# Reading a nanobody interface on a Rieske protein

The starting design is a nanobody that rests its three binding loops (CDR1, CDR2 and CDR3) and part of its framework against the target, a Rieske domain-containing protein. All structures and binding effects here are computed, not measured.

Target sequence: MWVKVLDSAPKEGTMVKVTADDKNLFVTMNNGTLYAAENRCPHEDIELTLGCLKGNRVKCSLHGYSFDLVTGDSSEEDVDNMLTYPVKQENNEIYIEV

Starting nanobody: QVQLQESGGGLVQAGGSLRLSCAASGTLSNIAMLGWYRQAPGKEREFVAAILRGGRLVYADSVKGRFTISRDNAKNTVYLQMNSLKPEDTAVYYCAVWDEEDDEGVYTQYWGQGTQVTVSS

Modelled complex:
């Protein structure tokens, strides 16, 4: 099910918190590509939008673990992967499939 | 524009104490997180302590029981009380604030210039 979450794409290099189907997610534009993921660091129950983008990864603000924007792959063997979601732009609006 | 200024750093012997202060100037609309980070020579900046929205306190494992973060809302100031200091605590300490500006769902990070803490053995 595709849910509208934004009226327009985020600025390049920013992360925007959104809610879809009672899930706390974020949308980001990184190097011209849209990504969406669960807004929760798997290691610590903290929003990933408090972190930063570095390369094609989001880095958690607390312990500095990072997660791949494409695959959700964690930088740490003992830390679960970030949950990623399909995202698209249609008529300037942003949708996430949940 | 918001500026953060740390103070209270210095040279202290192992086992000693220091209290860092961070004064914010300017207007902060909606604070999501505020805290302290540190960077030792040749190392990446690392998390020390934070106050999250709602008052939740989080500490790095290496400082739990020794460091206490606190805040004075009236003075727009954040503190870090550092007790039982060890040589491995030697670093430049930075305060930082995450502010949710008028752009809902986006955080802006403000960082101080840093204050040096040196713990001698």
């Amino acid at each position: 099910m595709w849910v509208k979450v934004l009226d327009s794409a985020p600025k390049e290099g920013t992360m925007v918190k959104v809610t879809a189907d009672d899930k706390n997610l974020f949308v980001t534009m990184n190097n011209g590509t849209l990504y969406a993921a669960e807004n929760r660091c798997p290691h610590e129950d903290i929003e990933l939008t408090l972190g930063c983008l570095k390369g094609n990864r989001v880095k958690c603000s607390l312990h500095g673990y990072s997660f791949d924007l494409v695959t959700g792959d964690s930088s740490e063997e003992d830390v679960d992967n970030m949950l990623t979601y399909p995202v698209k732009q249609e008529n300037n609006e942003i949708y996430i499939e949940v | 524009q918001v500026q953060l200024q740390e103070s209270g750093g210095g040279l202290v012997q192992a086992g000693g104490s220091l209290r860092l202060s961070c004064a914010a100037s300017g207007t902060l609309s909606n604070i999501a997180m505020l805290g302290w980070y540190r960077q030792a020579p040749g190392k990446e900046r690392e998390f020390v302590a934070a106050i999250l929205r709602g008052g939740r306190l989080v500490y790095a494992d290496s400082v739990k029981g020794r460091f206490t973060i606190s805040r004075d809302n009236a003075k727009n100031t954040v503190y870090l009380q550092m007790n039982s200091l060890k040589p491995e605590d030697t670093a430049v300490y930075y305060c930082a604030v995450w502010d949710e500006e008028d752009d809902e769902g986006v955080y802006t990070q403000y960082w101080g210039q840093g204050t040096q803490v040196t713990v001698s053995s």

Numbering runs sequentially along each chain, without an antibody scheme. The binder's CDR3 lies against target Val16, Lys17 and Leu50, while binder Met33, Phe47 and Val58 gather around target Leu62. Each design mutates the best design so far.

## Design 1

What do A32M, V58I and E100S do together? They are predicted to destabilize the complex greatly. Binder Ala32 and Glu100 originally graze target Leu50 and Lys17, respectively, and Val58 rests on target Leu62. Added bulk or lost charge could matter, but no reliable pose emerges to distinguish them.

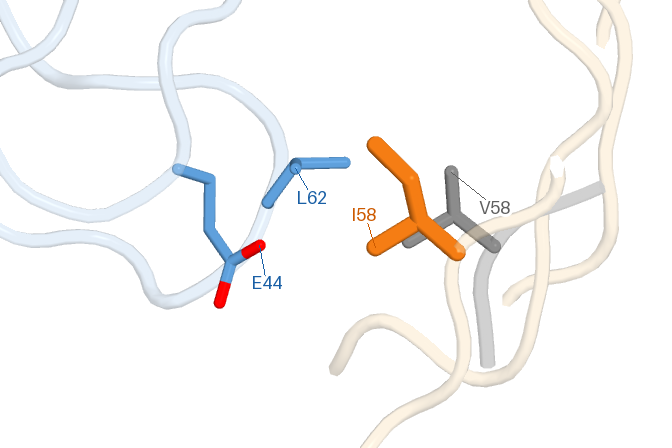
V58I near target Glu44 and Leu62, with the old side chain gray, the new one orange and target residues blue. Here and below, any dashes link polar atoms that lie close in one sampled model; a bond that most other predictions lack is treated as absent in the text.

## Design 2

How do V58W, G105S, V106I and Y107I fare? Predicted binding diminishes. Binder Tyr107 hydrogen-bonds to target Lys17 and Glu47 and lies against Thr49 and Leu50. Isoleucine's side chain cannot make those bonds, a plausible cost, though the new placement is uncertain.

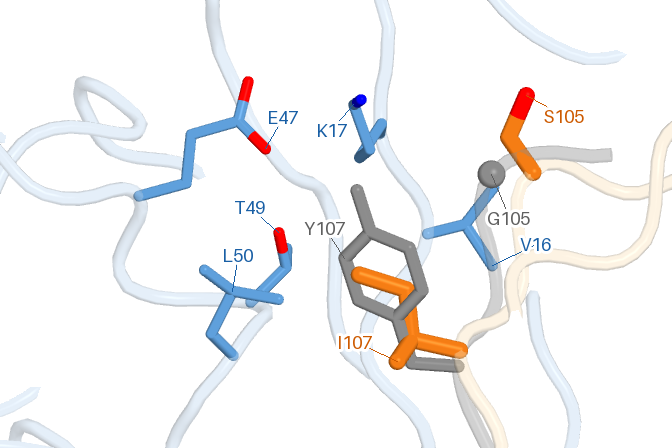
Y107I and G105S with target Val16, Lys17, Glu47 and Leu50.

## Design 3

What follows from R53N, E100A, G105S and Q109M? The set is predicted to diminish binding sharply. Removing binder Arg53 should ease repulsion from target Lys17, but removing Glu100 takes away an opposite charge near that lysine. Without a dependable pose, the cause stays open.

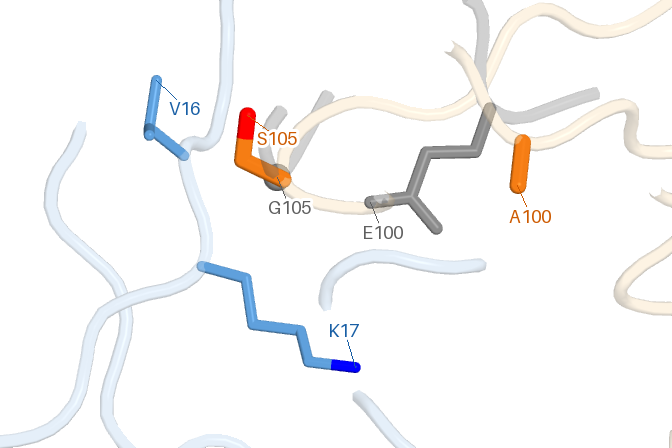
G105S and E100A beside target Val16 and Lys17.

## Design 4

How does the complex respond to M33R, R56S, G105S and Q109W? It is predicted to be strongly destabilized. A charge replaces binder Met33, which nestles against oily target Leu50 and Leu62, and serine cannot reproduce binder Arg56's salt bridge to target Glu44. The first change looks chemically awkward, but the new contacts are unresolved.

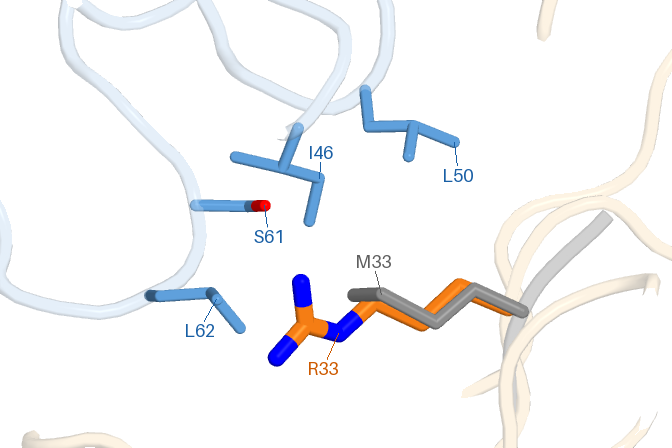
M33R laid onto the earlier pose, near target Ile46, Leu50 and Leu62.

## Design 5

What about E100L, E104T, Y107H and Q109R, all in CDR3? Modelled binding diminishes steeply. The loop loses two acids and gains an arginine, which may suit positive target Lys17 poorly, and histidine may not reach binder Tyr107's partners. No trustworthy pose confirms either idea.

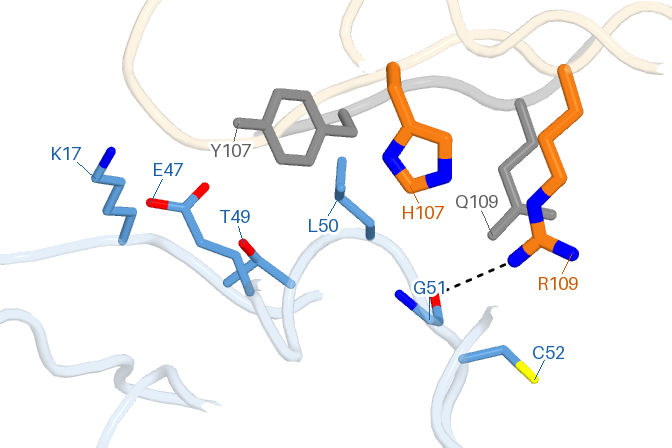
Y107H and Q109R with target Lys17, Glu47, Leu50 and Gly51.

## Design 6

Do L52P, R56E, V58P and E104S change the picture? They are predicted to leave binding about the same. The binder's new prolines preserve nonpolar contact with target Ile46 and Leu62, and Ser104 still grazes target Val16. Binder Glu56 loses arginine's links to target Glu44 and Asp45, suggesting these are dispensable or compensated.

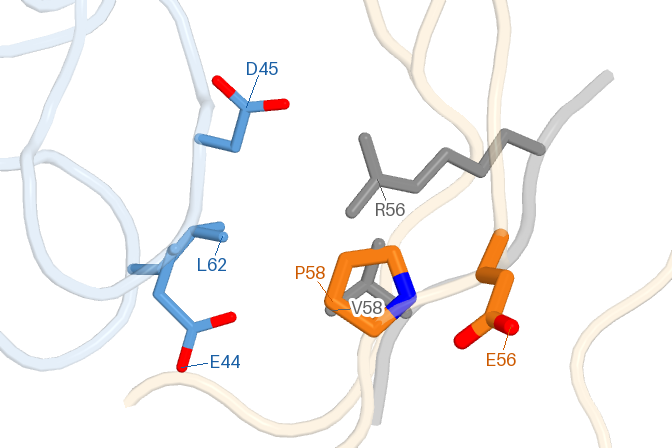
V58P and R56E near target Glu44, Asp45 and Leu62.

## Design 7

Where do R53W, W98L, E104M and Q109V lead? They are predicted to destabilize the complex severely. Binder Trp98 both presses against target Leu50 and hydrogen-bonds to its backbone. Leucine is smaller and lacks a side-chain donor, which may contribute, although this variant cannot be placed reliably.

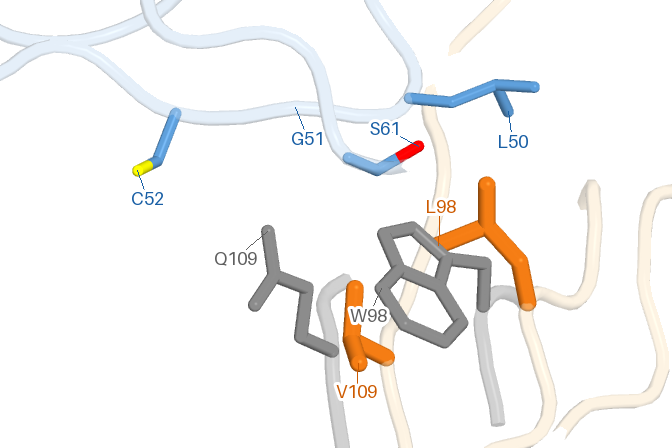
W98L and Q109V beside target Leu50, Gly51 and Ser61.

## Design 8

What happens with R56Q, G105E and Y107W? Binding is predicted to diminish greatly. Binder Gly105 pairs backbone to backbone with target Lys17, which Tyr107 also holds, so both partners change. Tryptophan is aromatic but lacks tyrosine's hydroxyl, a possible cost that the uncertain pose cannot establish.

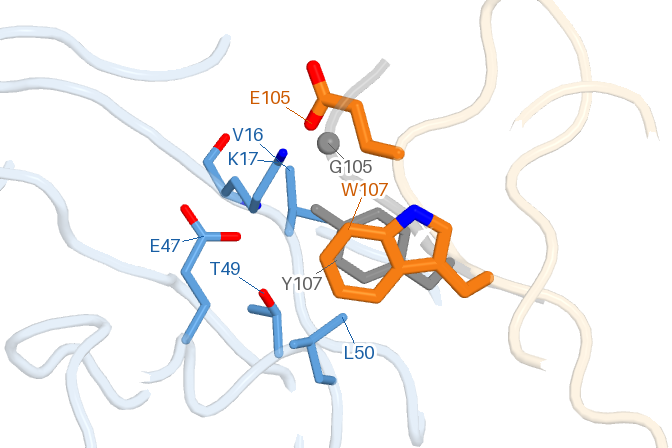
Y107W and G105E with target Val16, Lys17, Glu47 and Leu50.

## Design 9

How do M33F, R53I, G105N and Y107I work out? A large destabilization is predicted, with no settled pose. Binder position 33 trades flexible methionine for a rigid ring beside the target's leucines, and position 107 again loses its hydrogen-bonding group. No single mutation can take the blame.

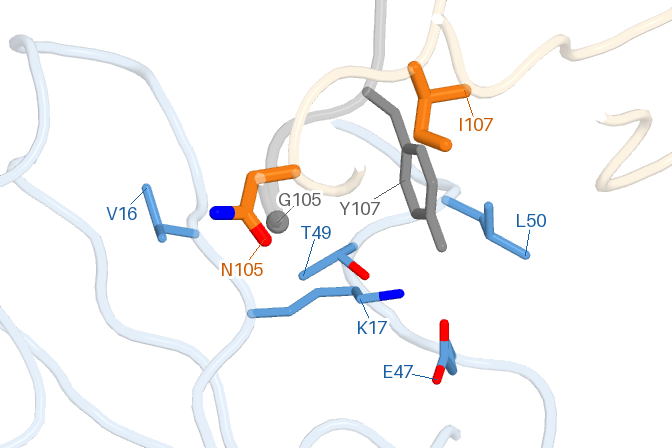
Y107I and G105N near target Lys17, Glu47 and Thr49.

## Design 10

What is the effect of L52H, R56M and G105K? They are predicted to diminish binding heavily. Histidine is more polar than binder Leu52, which touches target Ile46, and binder Lys105 might repel target Lys17. Both are inferences from the old geometry, since the new one is unclear.

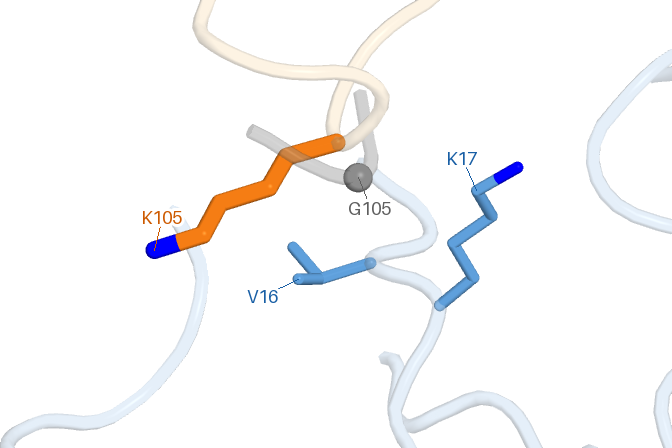
G105K beside target Val16 and Lys17.

## Design 11

How do S29T, V58H, D102L and G105N fare? They are predicted to stabilize the complex, and all four carry forward. Binder Asn105 keeps the backbone bond to target Lys17 and adds packing against it, while His58 maintains contact with target Leu62. Binder Thr29 and Leu102 make no lasting contact, and Arg56 loses its salt bridge. The added packing may help, but G105N also appears in design 9, so it guarantees nothing.

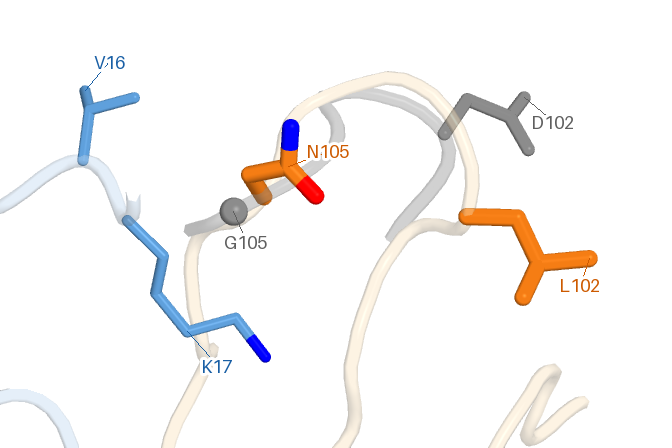
G105N and D102L with target Val16 and Lys17.

## Design 12

What do T29F, W98F, E100L and Q109P do? They are predicted to diminish binding. In the best design so far, binder Glu100 forms a salt bridge with target Lys17, and Gln109 hydrogen-bonds to target Gly51's backbone. Both links vanish, and binder Phe98 touches target Leu50 without tryptophan's hydrogen bond. Packing alone seems a poor substitute.

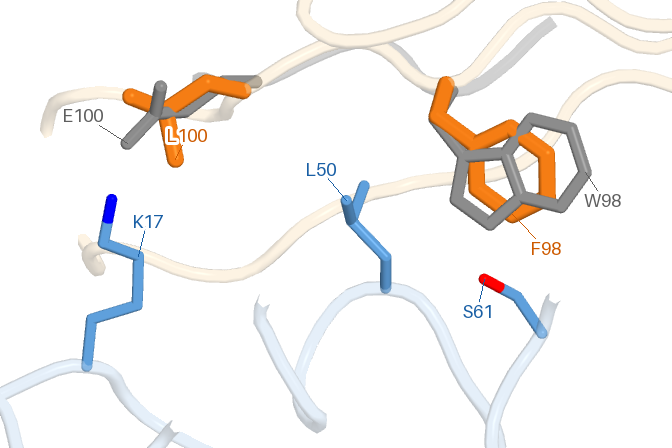
W98F and E100L near target Lys17, Leu50 and Ser61.

## Design 13

What comes of E100V, V106Y, Y107S and Q109V? The modelled complex is greatly destabilized, and its arrangement is uncertain. Valines cannot supply the polar side chains of binder Glu100 and Gln109, and serine is probably too short to span target Lys17, Glu47 and Leu50 as tyrosine does.

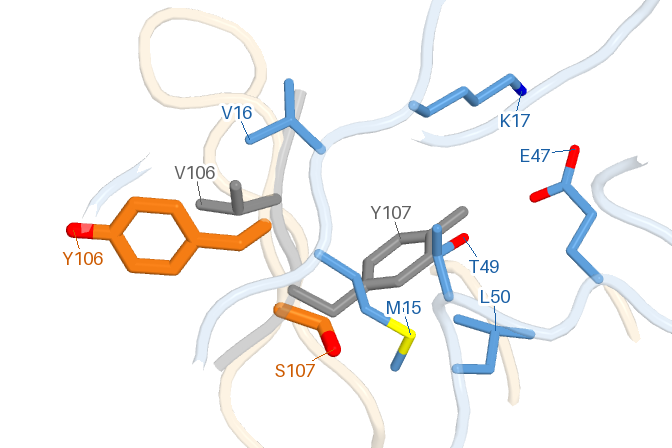
Y107S and V106Y with target Val16, Lys17, Glu47 and Leu50.

## Design 14

How does binding respond to L34S, W98E, E104R and V106I? It is predicted to diminish drastically. Binder Glu98 offers a charge where target Leu50 previously meets a broad ring. Binder Leu34 has no steady target partner, so serine might act through the fold, but no credible pose tests this.

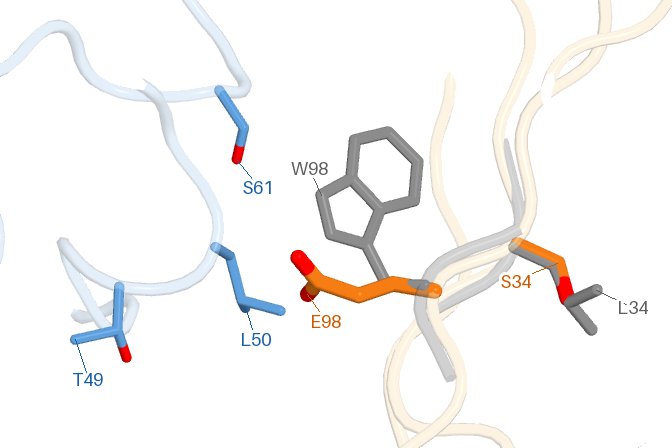
W98E and L34S laid onto the earlier pose, with target Thr49, Leu50 and Ser61.

## Design 15

What about A32P, A50G and Y107I? They are predicted to destabilize the complex strongly, leaving no clear pose. The binder's two alanines only brush target Leu50 and Leu62, though proline and glycine could alter backbone flexibility. Losing binder Tyr107 is again a suspect.

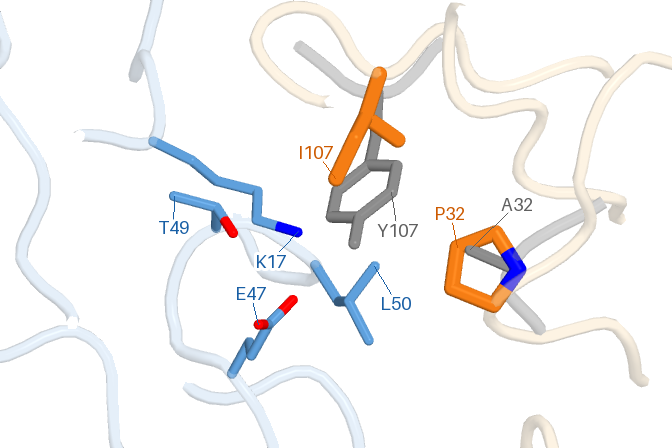
Y107I and A32P near target Lys17, Glu47 and Leu50.

## Design 16

Where do G54D, E101D and T108I lead? They are predicted to boost binding, and all three are kept. None touches the target steadily before or after, so direct contacts do not explain the gain. Binder Arg53 no longer sits close to target Lys17, hinting at indirect relief of repulsion.

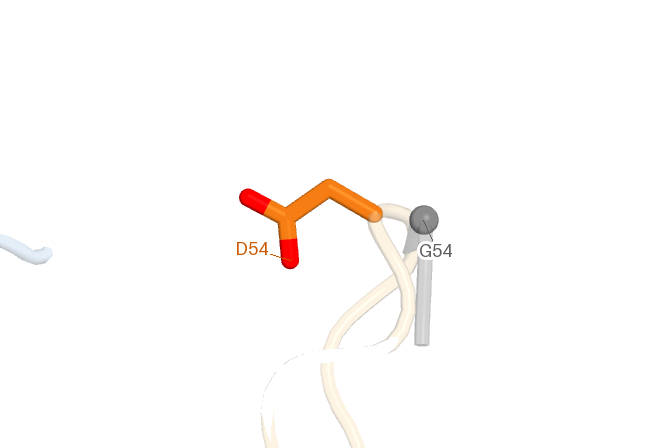
G54D, with no target residue near enough to draw.

## Design 17

What follows from R56D, V106I and Y107D? Predicted binding diminishes sharply. Binder Asp107 gains a salt bridge to target Lys17 but sits near negative Glu47 and retains packing only on Leu50. Binder Asp56 loses the bond to target Asp45, while Ile106 still meets target Val16. Neutral tyrosine may suit the target's neighbouring opposite charges better than an acid does.

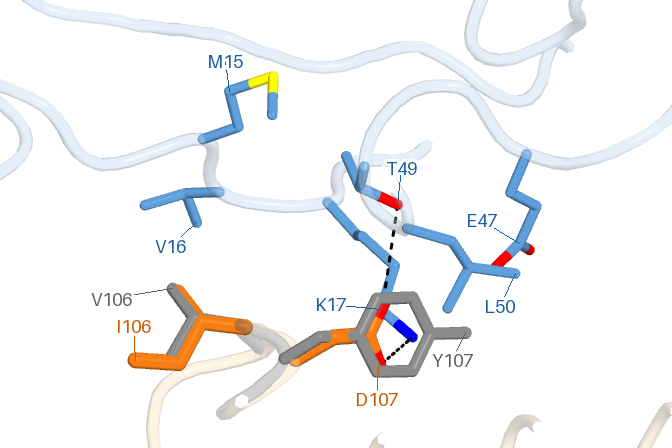
Y107D and V106I with target Val16, Lys17, Glu47 and Leu50.

## Design 18

What do R53S, D99E and D103E bring? Computed stability is essentially unchanged, and they are not kept. These binder positions lack lasting target contacts in either form, and two of the swaps preserve charge.

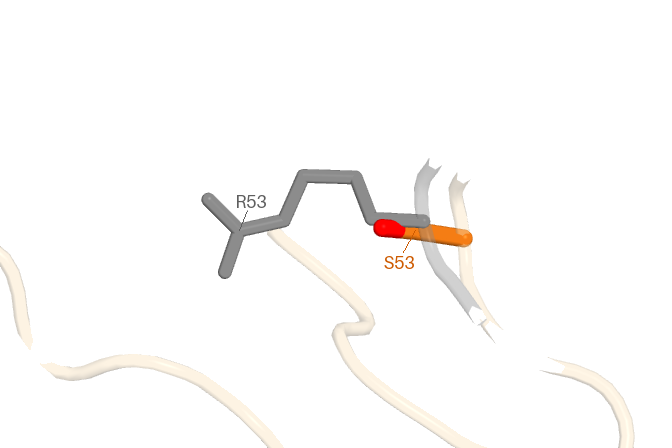
R53S, with no target residue within drawing range.

## Design 19

How do H58F, W98H, E104R and V106T work out? They are predicted to destabilize the complex. Binder Phe58 adds contact with target Glu44, and His98 keeps both kinds of interaction with target Leu50. However, binder Arg104 approaches positive target Lys11, and Thr106 trades packing on target Val16 for a bond to Met15's backbone. Repulsion and lost packing may outweigh the additions.

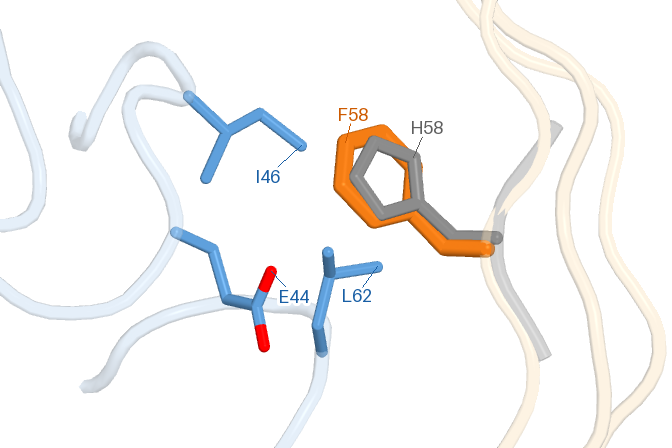
H58F beside target Glu44, Ile46 and Leu62.

## What this target wants

Design 16 is the best overall, carrying S29T, G54D, V58H, E101D, D102L, G105N and T108I. It is predicted to boost binding greatly over the start, with moderate confidence in its modelled interface.

Final nanobody: QVQLQESGGGLVQAGGSLRLSCAASGTLTNIAMLGWYRQAPGKEREFVAAILRDGRLHYADSVKGRFTISRDNAKNTVYLQMNSLKPEDTAVYYCAVWDEDLDENVYIQYWGQGTQVTVSS

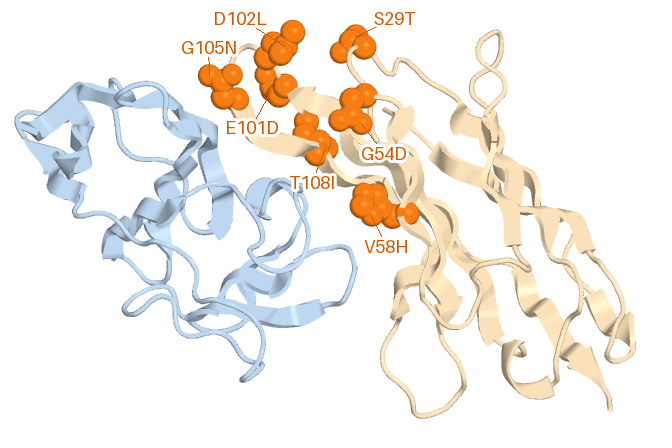
The final complex, with the target pale blue, the binder pale orange and side chains that differ from the start as orange spheres.

The predictions favor a CDR3 that surrounds target Lys17, using an acid at binder position 100, backbone pairing and packing from Asn105, and Tyr107, whose ring and hydroxyl also reach target Glu47, Thr49 and Leu50. They favor packing combined with hydrogen bonding at binder Trp98, a polar Gln109 for target Gly51, and a nonpolar Val106 against target Val16.

Binder Met33, Phe47 and His58 cover target Leu62, with position 58 accepting several shapes. In the framework, binder Tyr37 bonds to target Ser61's backbone and binder Glu44 pairs with target Lys59, though neither is varied.

The predictions disfavor replacing binder Tyr107 or Trp98, placing charges against the target's leucines, and bringing positive groups near its lysines. Because every design combines mutations, these preferences are inferred from patterns and are not isolated effects.